# Editing a nanobody against a bacterial mRNA interferase

The target is a bacterial mRNA interferase: MAFVVKGSLVWVSLDPARGAEVPKTRPCIIVSRTEANDVSSTVTIVPLSSVTGRAADRLVQPLLSAKDTRLSKDSRALCDQVRSIDKGRIRDTVGVLSPELLGRIDRGLILHLELEGYVTL

The starting nanobody, numbered sequentially along its chain: QLQLVESGGGLVQPGGSLRLSCEASGSILNVPIKAWYRQAPGKQRELVAWIAGSGSTNYADSVKGRFTISRDNAKNTVYLQMNSLRPEDTAIYYCAAIKGTLDGQEYHWGKGTPVTVSS

Predicted structure:
């Protein structure tokens, strides 16, 4: 299993155990601590979604340009859909987001979880 | 413009072996999921095996234990090693690159390579 760091852009399969069919994958950002990722069977991800109009909350679902992600089109990081996954569901590791982009996602998580009072922004 | 080119098909006796190759070029080089499909005359194209960028593999039940998918990234080539071939393995074998998208998947197909298993 490939080692992943916080900020990694990965393709994750939702249904890898459902027979022989080619798995459908979604792009996701690893947001768990790099040190934990190496030793845990799981990692924490924020999924990306295509832009389909207005975001419900632009700070919690920050825009990531196609150029910055090297995906085919613009996307939003859905910080309100943060979740844990088994590392075996990672199908490919594409690259690592810049600190600026990862910072937008971190701020989205801080806002979503109401952590502003516990951190210095 | 074809970006996947299969080779290695041919005529083989039952019980024999063939190795199919699929060489990728251009923008397809970086598509992480590669698969082999096959289509027998009068039938729909069916999945044979796939390999993910992570190295994970899976196989159709009808070929498990007999076929092996593998990848050589230095040569941008995916292989299907087919052993213990049977007449029912006769088909045109297609390589596919399957690119995940934000809304689904995009399939990119090769031209196919025919395999005939017959005495």
């Amino acid at each position: 299993m490939a080692f992943v760091v916080k900020g990694s852009l990965v393709w994750v399969s939702l249904d890898p155990a459902r027979g022989a069919e080619v798995p459908k994958t979604r792009p996701c950002i690893i947001v768990s601590r790099t040190e934990a990722n190496d030793v845990s069977s799981t990692v924490t991800i924020v999924p990306l979604s295509s832009v389909t109009g207005r975001a419900a909350d632009r700070l919690v679902q920050p825009l990531l340009s196609a150029k910055d992600t090297r995906l085919s089109k613009d996307s939003r990081a859905l910080c309100d859909q943060v979740r844990s996954i088994d590392k075996g569901r990672i199908r490919d590791t594409v690259g690592v987001l810049s600190p600026e982009l990862l910072g937008r996602i971190d701020r989205g998580l801080i806002l979503h979880l109401e952590l502003e009072g516990y951190v210095t922004l | 413009q074809l970006q996947l080119v299969e080779s290695g098909g041919g005529l083989v006796q039952p019980g024999g072996s063939l190795r199919l190759s699929c060489e990728a070029s251009g923008s397809i080089l970086n598509v992480p999921i590669k698969a082999w499909y096959r289509q027998a005359p009068g039938k729909q194209r069916e999945l044979v095996a796939w390999i993910a960028g992570s190295g994970s593999t899976n196989y159709a039940d009808s070929v498990k234990g007999r076929f092996t998918i593998s990848r050589d990234n230095a040569k941008n080539t995916v292989y299907l090693q087919m052993n213990s071939l049977r007449p029912e393995d006769t088909a045109i074998y297609y390589c596919a690159a399957i690119k995940g998208t934000l809304d689904g998947q995009e399939y990119h197909w090769g031209k196919g390579t025919p395999v005939t298993v017959s005495s």

Every structure and outcome here is a computed prediction, with nothing measured at the bench.

## Trp50→Ser + Gly53→Asp

One would expect this variant to bind more weakly than the starting design, our initial running best. The binder's Trp50, in CDR2, lies against target Glu21, Val22 and Pro23 and hydrogen-bonds to that loop's backbone, while Gly53 pairs backbone to backbone with target Arg91. The variant has no reliable predicted placement. Losing the large ring or crowding the glycine site could each be responsible.

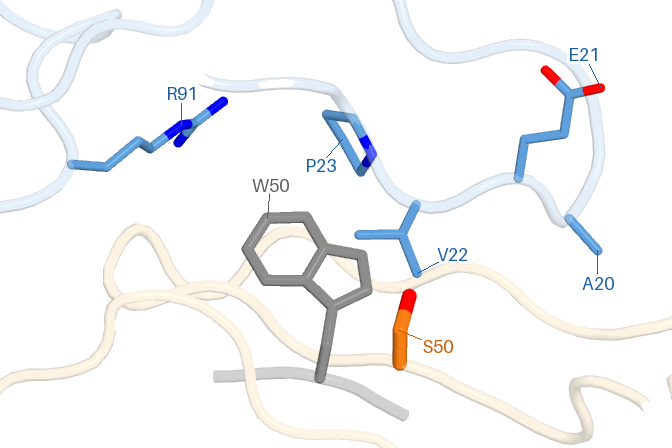
Trp50→Ser near target Ala20 to Pro23 and Arg91, with the old side chain gray, the new one orange and target residues blue. Throughout, dashed lines are the polar contacts of just the one model drawn; the text follows the consensus of the predictions, so the two can differ.

## Asn30→His + Gln105→Asp

Predicted binding after these edits is worse than that of the running best. Asn30, in CDR1, has no steady contact to lose, but Gln105, in CDR3, hydrogen-bonds to the backbone of target Pro23 and rests against Lys24. The new complex is too uncertain to interpret, though the old contacts make position 105 the likelier cause.

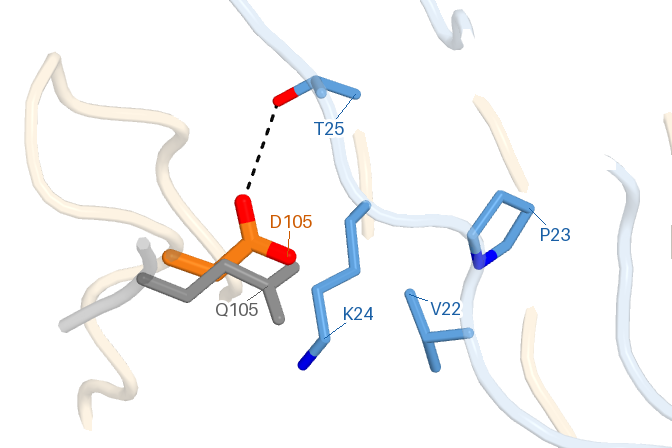
Gln105→Asp beside target Val22, Pro23, Lys24 and Thr25.

## Ser54→His + Ile98→Leu

In this variant, the modelled association is weaker than in the running best. The binder's Ser54 touches target Arg91 and shares a backbone hydrogen bond with it, while Ile98 meets target Val22. A bulky histidine or a differently branched leucine might disturb either fit, but no dependable structure emerges to show which.

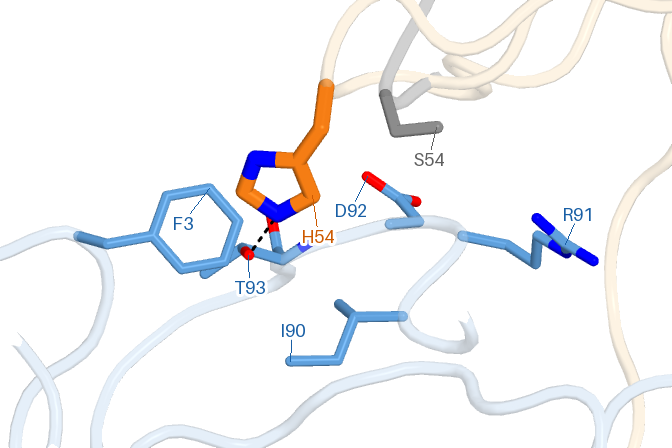
Ser54→His near target Phe3 and Ile90 to Thr93.

## Gln105→Asp

Relative to the running best, this edit alone weakens the predicted association, leaving the binder's placement unsettled. Glutamine can donate a hydrogen bond to a backbone carbonyl such as that of target Pro23. Aspartate is shorter and cannot, which may explain why it fares poorly even near the target's positively charged Lys24.

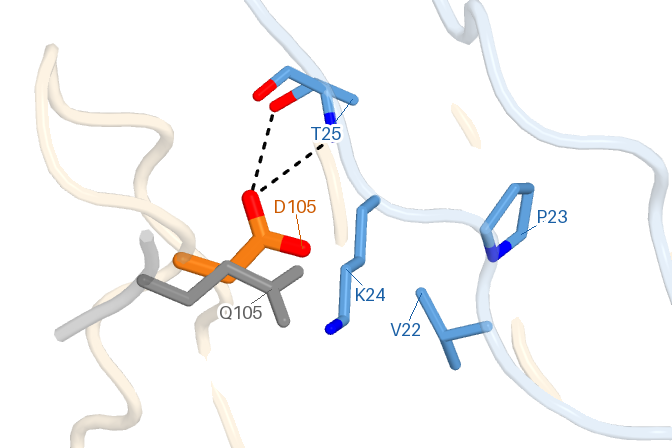
Gln105→Asp alongside the target loop from Val22 to Thr25.

## Ala52→Gln

Bearing Ala52→Gln, the binder is predicted to bind less strongly. Its small alanine sits against target Arg91, just before the two binder residues that bond to that arginine's backbone. The variant cannot be placed with confidence, plausibly because glutamine needs more room than this spot offers.

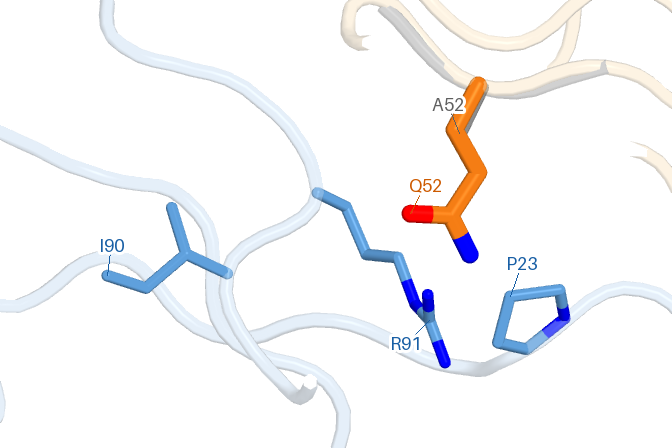
Ala52→Gln laid onto the earlier design's pose, with target Pro23, Ile90 and Arg91.

## Ser54→Val + Gln105→Asp

One would expect this variant to bind about as tightly as the running best. Val54 keeps the backbone bond to target Arg91 and adds contact with Ala2, Ile90 and Asp92, while the binder's Asp105 hydrogen-bonds to target Thr25. Elsewhere, Trp50 reaches target Arg91 but loses its bonds to Ala20 and Glu21, and the binder's Ile98 leaves target Val22.

Since Gln105→Asp alone does harm, valine appears to compensate, perhaps through its broader packing. The starting design remains the running best.

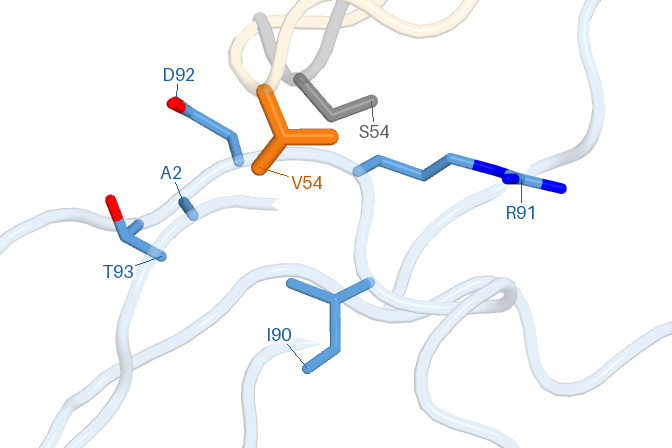
Ser54→Val with target Ala2 and Ile90 to Thr93.

## Gly53→Val + Asp103→Tyr

Computed binding after this pair is worse than that of the running best. The binder's Asp103 forms a salt bridge with target Lys73 and a hydrogen bond with Ser50. Tyrosine removes the charge, and valine may strain the binder's backbone where Gly53 meets target Arg91. With no trustworthy structure, both explanations stay open.

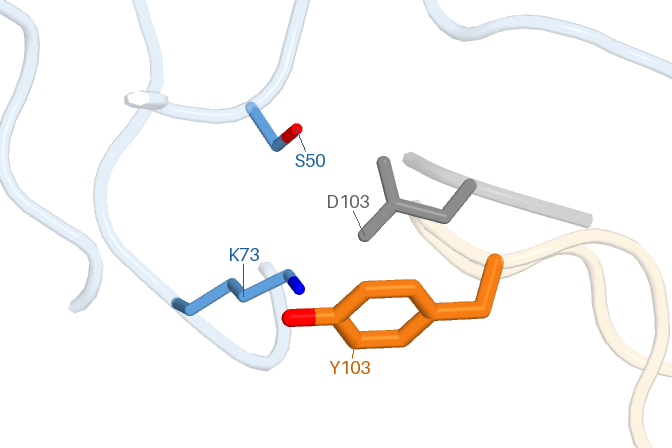
Asp103→Tyr laid onto the earlier design's pose, beside target Ser50 and Lys73.

## Pro32→Ile + Leu102→Ile

In this variant, the predicted association is far stronger than in the running best. Where Pro32 touches only target Asp92, Ile32 also reaches Trp11 and Thr25. Ile102 keeps leucine's contacts with target Ser49 and Ser50, trading Pro27, Leu48, Lys73 and Ser75 for Leu71.

More of CDR1 joins in: Asn30 meets target Trp11 and bonds to the Arg70 backbone, and Ile33 replaces Ile98 against target Val22. Trp50 loses its bond to target Ala20. Removing the rigid proline may let CDR1 settle onto the target, though this variant cannot separate the edits. Both carry forward.

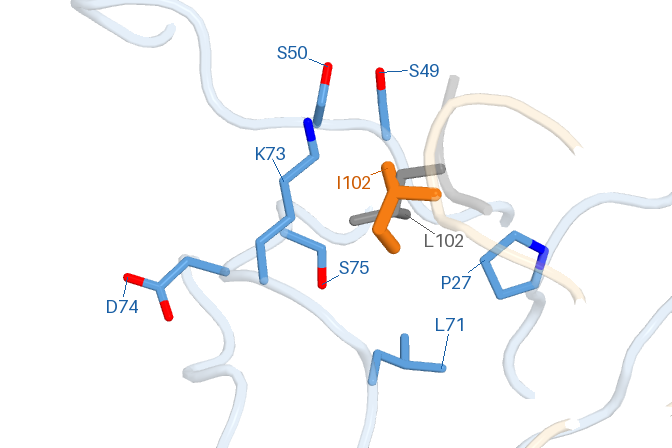
Leu102→Ile among target Pro27, Ser49, Ser50, Leu71, Lys73 and Ser75.

## Ile102→Gln + Gln105→Trp

Relative to the new running best, these edits greatly weaken the predicted association. A polar amide replaces the hydrocarbon lying against target Ser49, Ser50 and Leu71, and a bulky ring replaces the glutamine that bonds to the backbone of target Pro23 and Thr25. Either could unseat CDR3, and no clear binding arrangement remains.

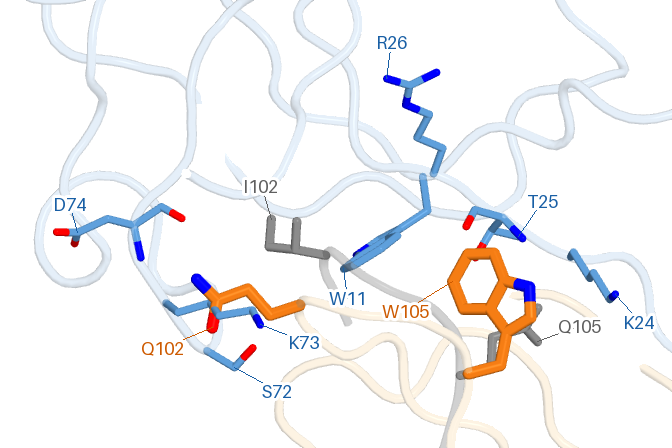
Ile102→Gln + Gln105→Trp laid onto the earlier design's pose, near target Trp11, Lys24 to Arg26 and Ser72 to Asp74.

## Asn30→His + Tyr59→Val

Bearing these edits, the binder is predicted to bind more strongly. His30 retains asparagine's contacts, adds hydrogen bonds to target Trp11 and the Thr69 backbone, and lies against Leu71 and Val94. The binder's Leu29 now touches target Arg70, and Ile102 exchanges target Leu71 for Pro27 and Leu48.

Histidine's ring can both pack and hydrogen-bond, which seems to suit this mixed surface. Position 59 has no steady contact before or after, so His30 is the likelier contributor, although it is not tested alone. Both edits join the running best.

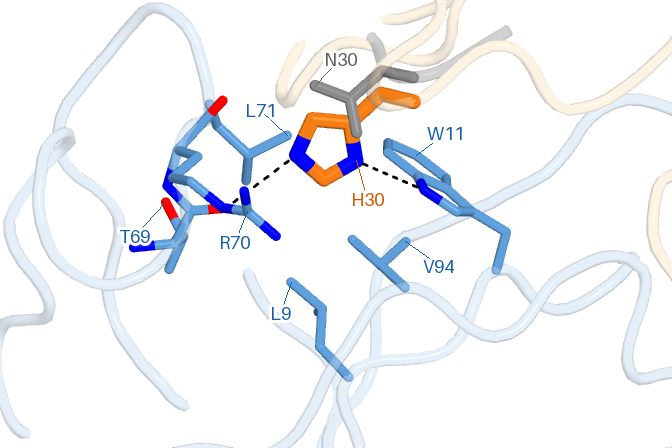
Asn30→His with target Leu9, Trp11, Thr69, Arg70, Leu71 and Val94.

## Ile32→Pro + Ile102→Leu

One would expect this double reversion to bind far more weakly than the running best. There, Ile32 touches target Trp11, Thr25 and Arg91, while Ile102 nestles among target Pro27, Leu48, Ser49, Ser50, Lys73 and Ser75. The variant's contacts are uncertain, but leucine reaches that same patch in the starting design, so suspicion falls on proline.

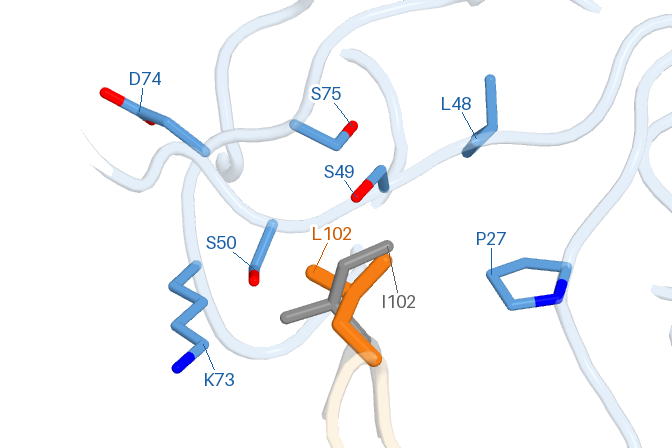
Ile102→Leu near target Pro27, Leu48 to Ser50 and Lys73 to Ser75.

## Ile32→Pro + Gln105→Asp

Modelled binding after these edits is far worse than that of the running best. They remove both the isoleucine against target Trp11 and the glutamine bonded to the backbone of target Thr25. Disturbing CDR1 and CDR3 together may be why the binder finds no convincing position.

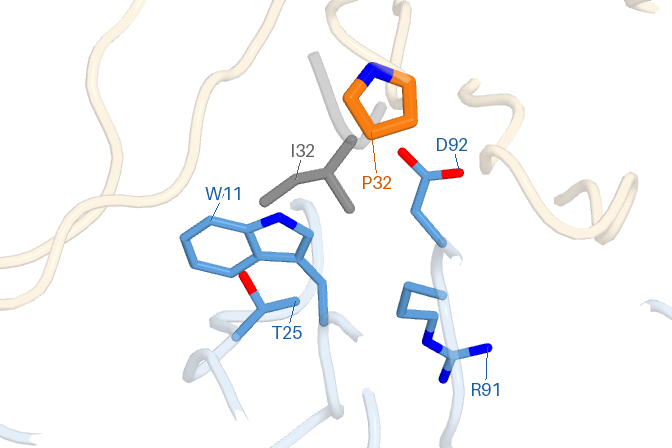
Ile32→Pro laid onto the earlier design's pose, with target Trp11, Thr25, Arg91 and Asp92.

## Thr101→Arg + Gln105→Tyr

In this variant, the computed association is far weaker than in the running best. The binder's Thr101 only grazes target Trp11 and Pro27, and arginine adds length and positive charge near a surface already carrying lysines. Tyrosine may also fail to reproduce Gln105's bond to the target backbone. The predicted complex is too doubtful to confirm either idea.

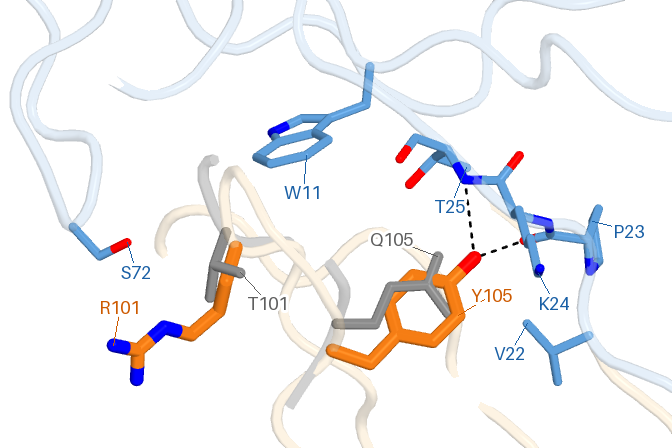
Thr101→Arg + Gln105→Tyr with target Trp11, Val22 to Thr25 and Ser72.

## Ser54→Trp + Tyr107→Met

Relative to the running best, this pair sharply weakens the predicted association and leaves the docking uncertain. The binder's Tyr107 merely brushes target Val22, whereas Ser54 is held directly against target Arg91. Valine is tolerated at 54 in an earlier variant, but tryptophan may be too large. A cost from methionine cannot be excluded.

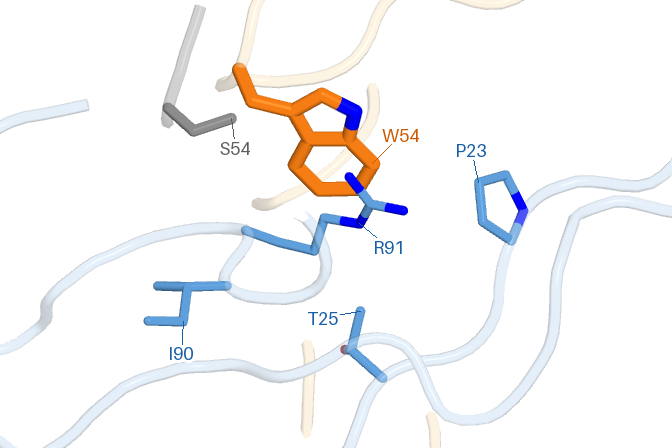
Ser54→Trp near target Pro23, Thr25, Ile90 and Arg91.

## Ile32→Pro

Bearing only this edit, the binder is predicted to bind far less strongly. Isoleucine's contacts with target Trp11, Thr25 and Arg91 give way to an ill-defined complex, so position 32 matters in its own right. Proline restricts the backbone and lacks an amide hydrogen, which could keep CDR1, including His30, from adopting the shape that fits.

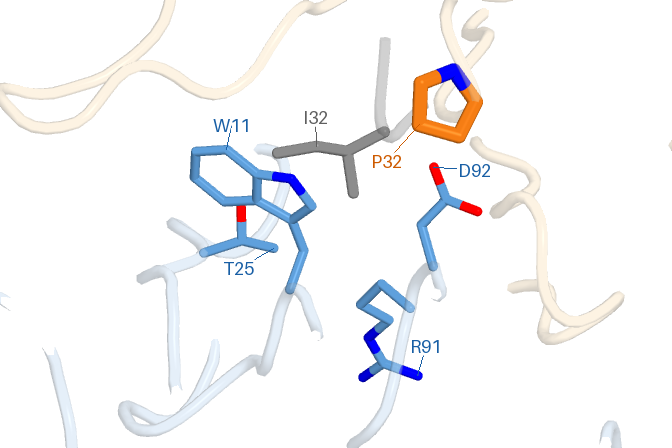
Ile32→Pro beside target Trp11, Thr25, Arg91 and Asp92.

## Leu29→Met + Ser54→Gly

One would expect this variant to bind more weakly than the running best. Met29 loses leucine's contact with target Arg70, and Gly54 keeps the backbone bond to target Arg91 but no longer packs against it. His30 also loses its hold on target Trp11 and Thr69, although Ile102 regains target Leu71. One or both edits may therefore shift CDR1.

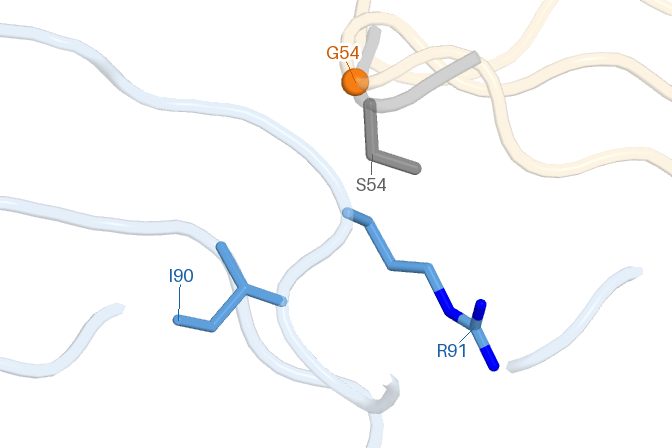
Ser54→Gly next to target Ile90 and Arg91.

## Ile32→Val

Predicted binding after Ile32→Val is better than that of the running best, and the edit carries forward. Valine, one carbon smaller, stays against target Trp11 and Arg91 and lets go of Thr25. No new contact explains the gain. Perhaps the smaller branched side chain simply fits with less strain.

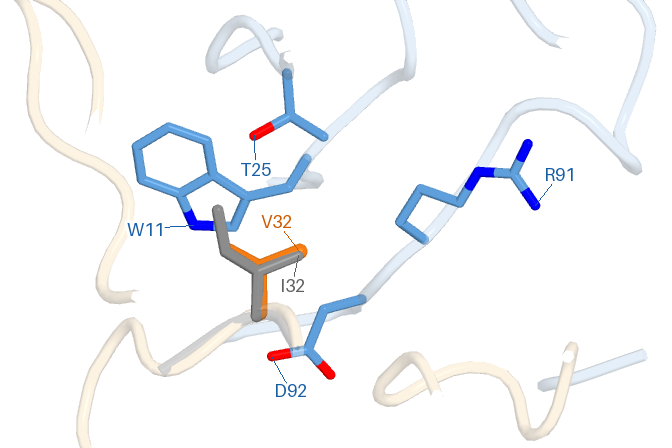
Ile32→Val with target Trp11, Thr25, Arg91 and Asp92.

## Thr101→Trp + Ile102→Leu

In this variant, the modelled association is far weaker than in the running best. Locally, little looks amiss: Trp101 rests on target Lys73, Leu102 touches the same residues as isoleucine, and Asp103 gains a hydrogen bond to target Ser50. In CDR1, however, Leu29 leaves target Arg70, and His30 loses both its packing and its hydrogen bond with target Trp11. Those losses appear to outweigh the gains in CDR3.

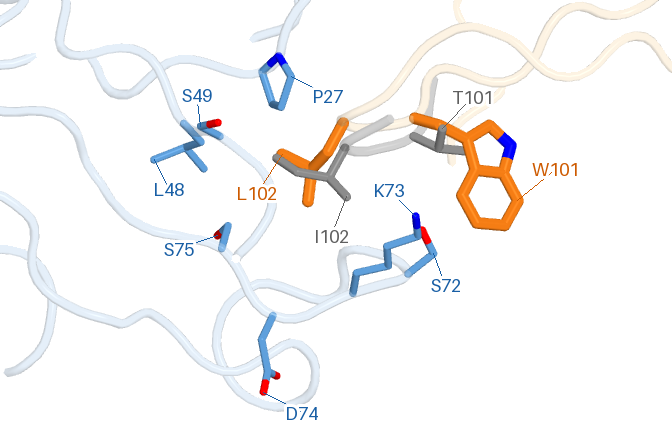
Thr101→Trp + Ile102→Leu among target Pro27, Leu48, Ser49 and Ser72 to Ser75.

## The final design

The best design overall is the Ile32→Val variant, which differs from the start by Asn30→His + Pro32→Val + Tyr59→Val + Leu102→Ile. It is predicted to bind far better than the starting nanobody, through a confidently modelled interface.

Its sequence: QLQLVESGGGLVQPGGSLRLSCEASGSILHVVIKAWYRQAPGKQRELVAWIAGSGSTNVADSVKGRFTISRDNAKNTVYLQMNSLRPEDTAIYYCAAIKGTIDGQEYHWGKGTPVTVSS

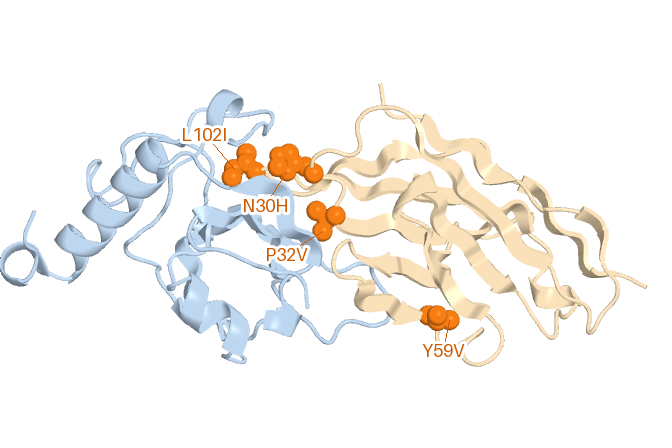
The whole final complex, with the target pale blue, the binder pale orange and side chains that differ from the start as orange spheres.

## What this target wants from a binder

The predictions favor a CDR1 seated against target Trp11. The clearest evidence is at binder position 32, where a compact, branched hydrophobic residue does best: valine beats isoleucine, and proline falls far behind. Histidine at 30 offers packing and hydrogen bonds around target Trp11 and Thr69 to Leu71, with the binder's Leu29 against target Arg70, though neither position is tested alone.

In CDR2, they favor small residues at 52 to 54, where the binder's backbone pairs with target Arg91, supported by a hydrogen bond from Ser56. Valine also seems acceptable at 54. The hydrophobic Ile33, Leu47 and Trp50 cover the target loop around Val22.

In CDR3, the favored design has a branched hydrophobic residue at 102 against target Pro27 and Leu48, an acidic residue at 103 facing target Lys73, and glutamine at 105 bonding to the target backbone.

The predictions argue directly against proline at 32, glutamine at 52 and aspartate alone at 105. Bulky replacements at 54, 101 and 105 also look risky, although they appear only in paired edits, as does any new contact gained at the expense of CDR1's hold on target Trp11.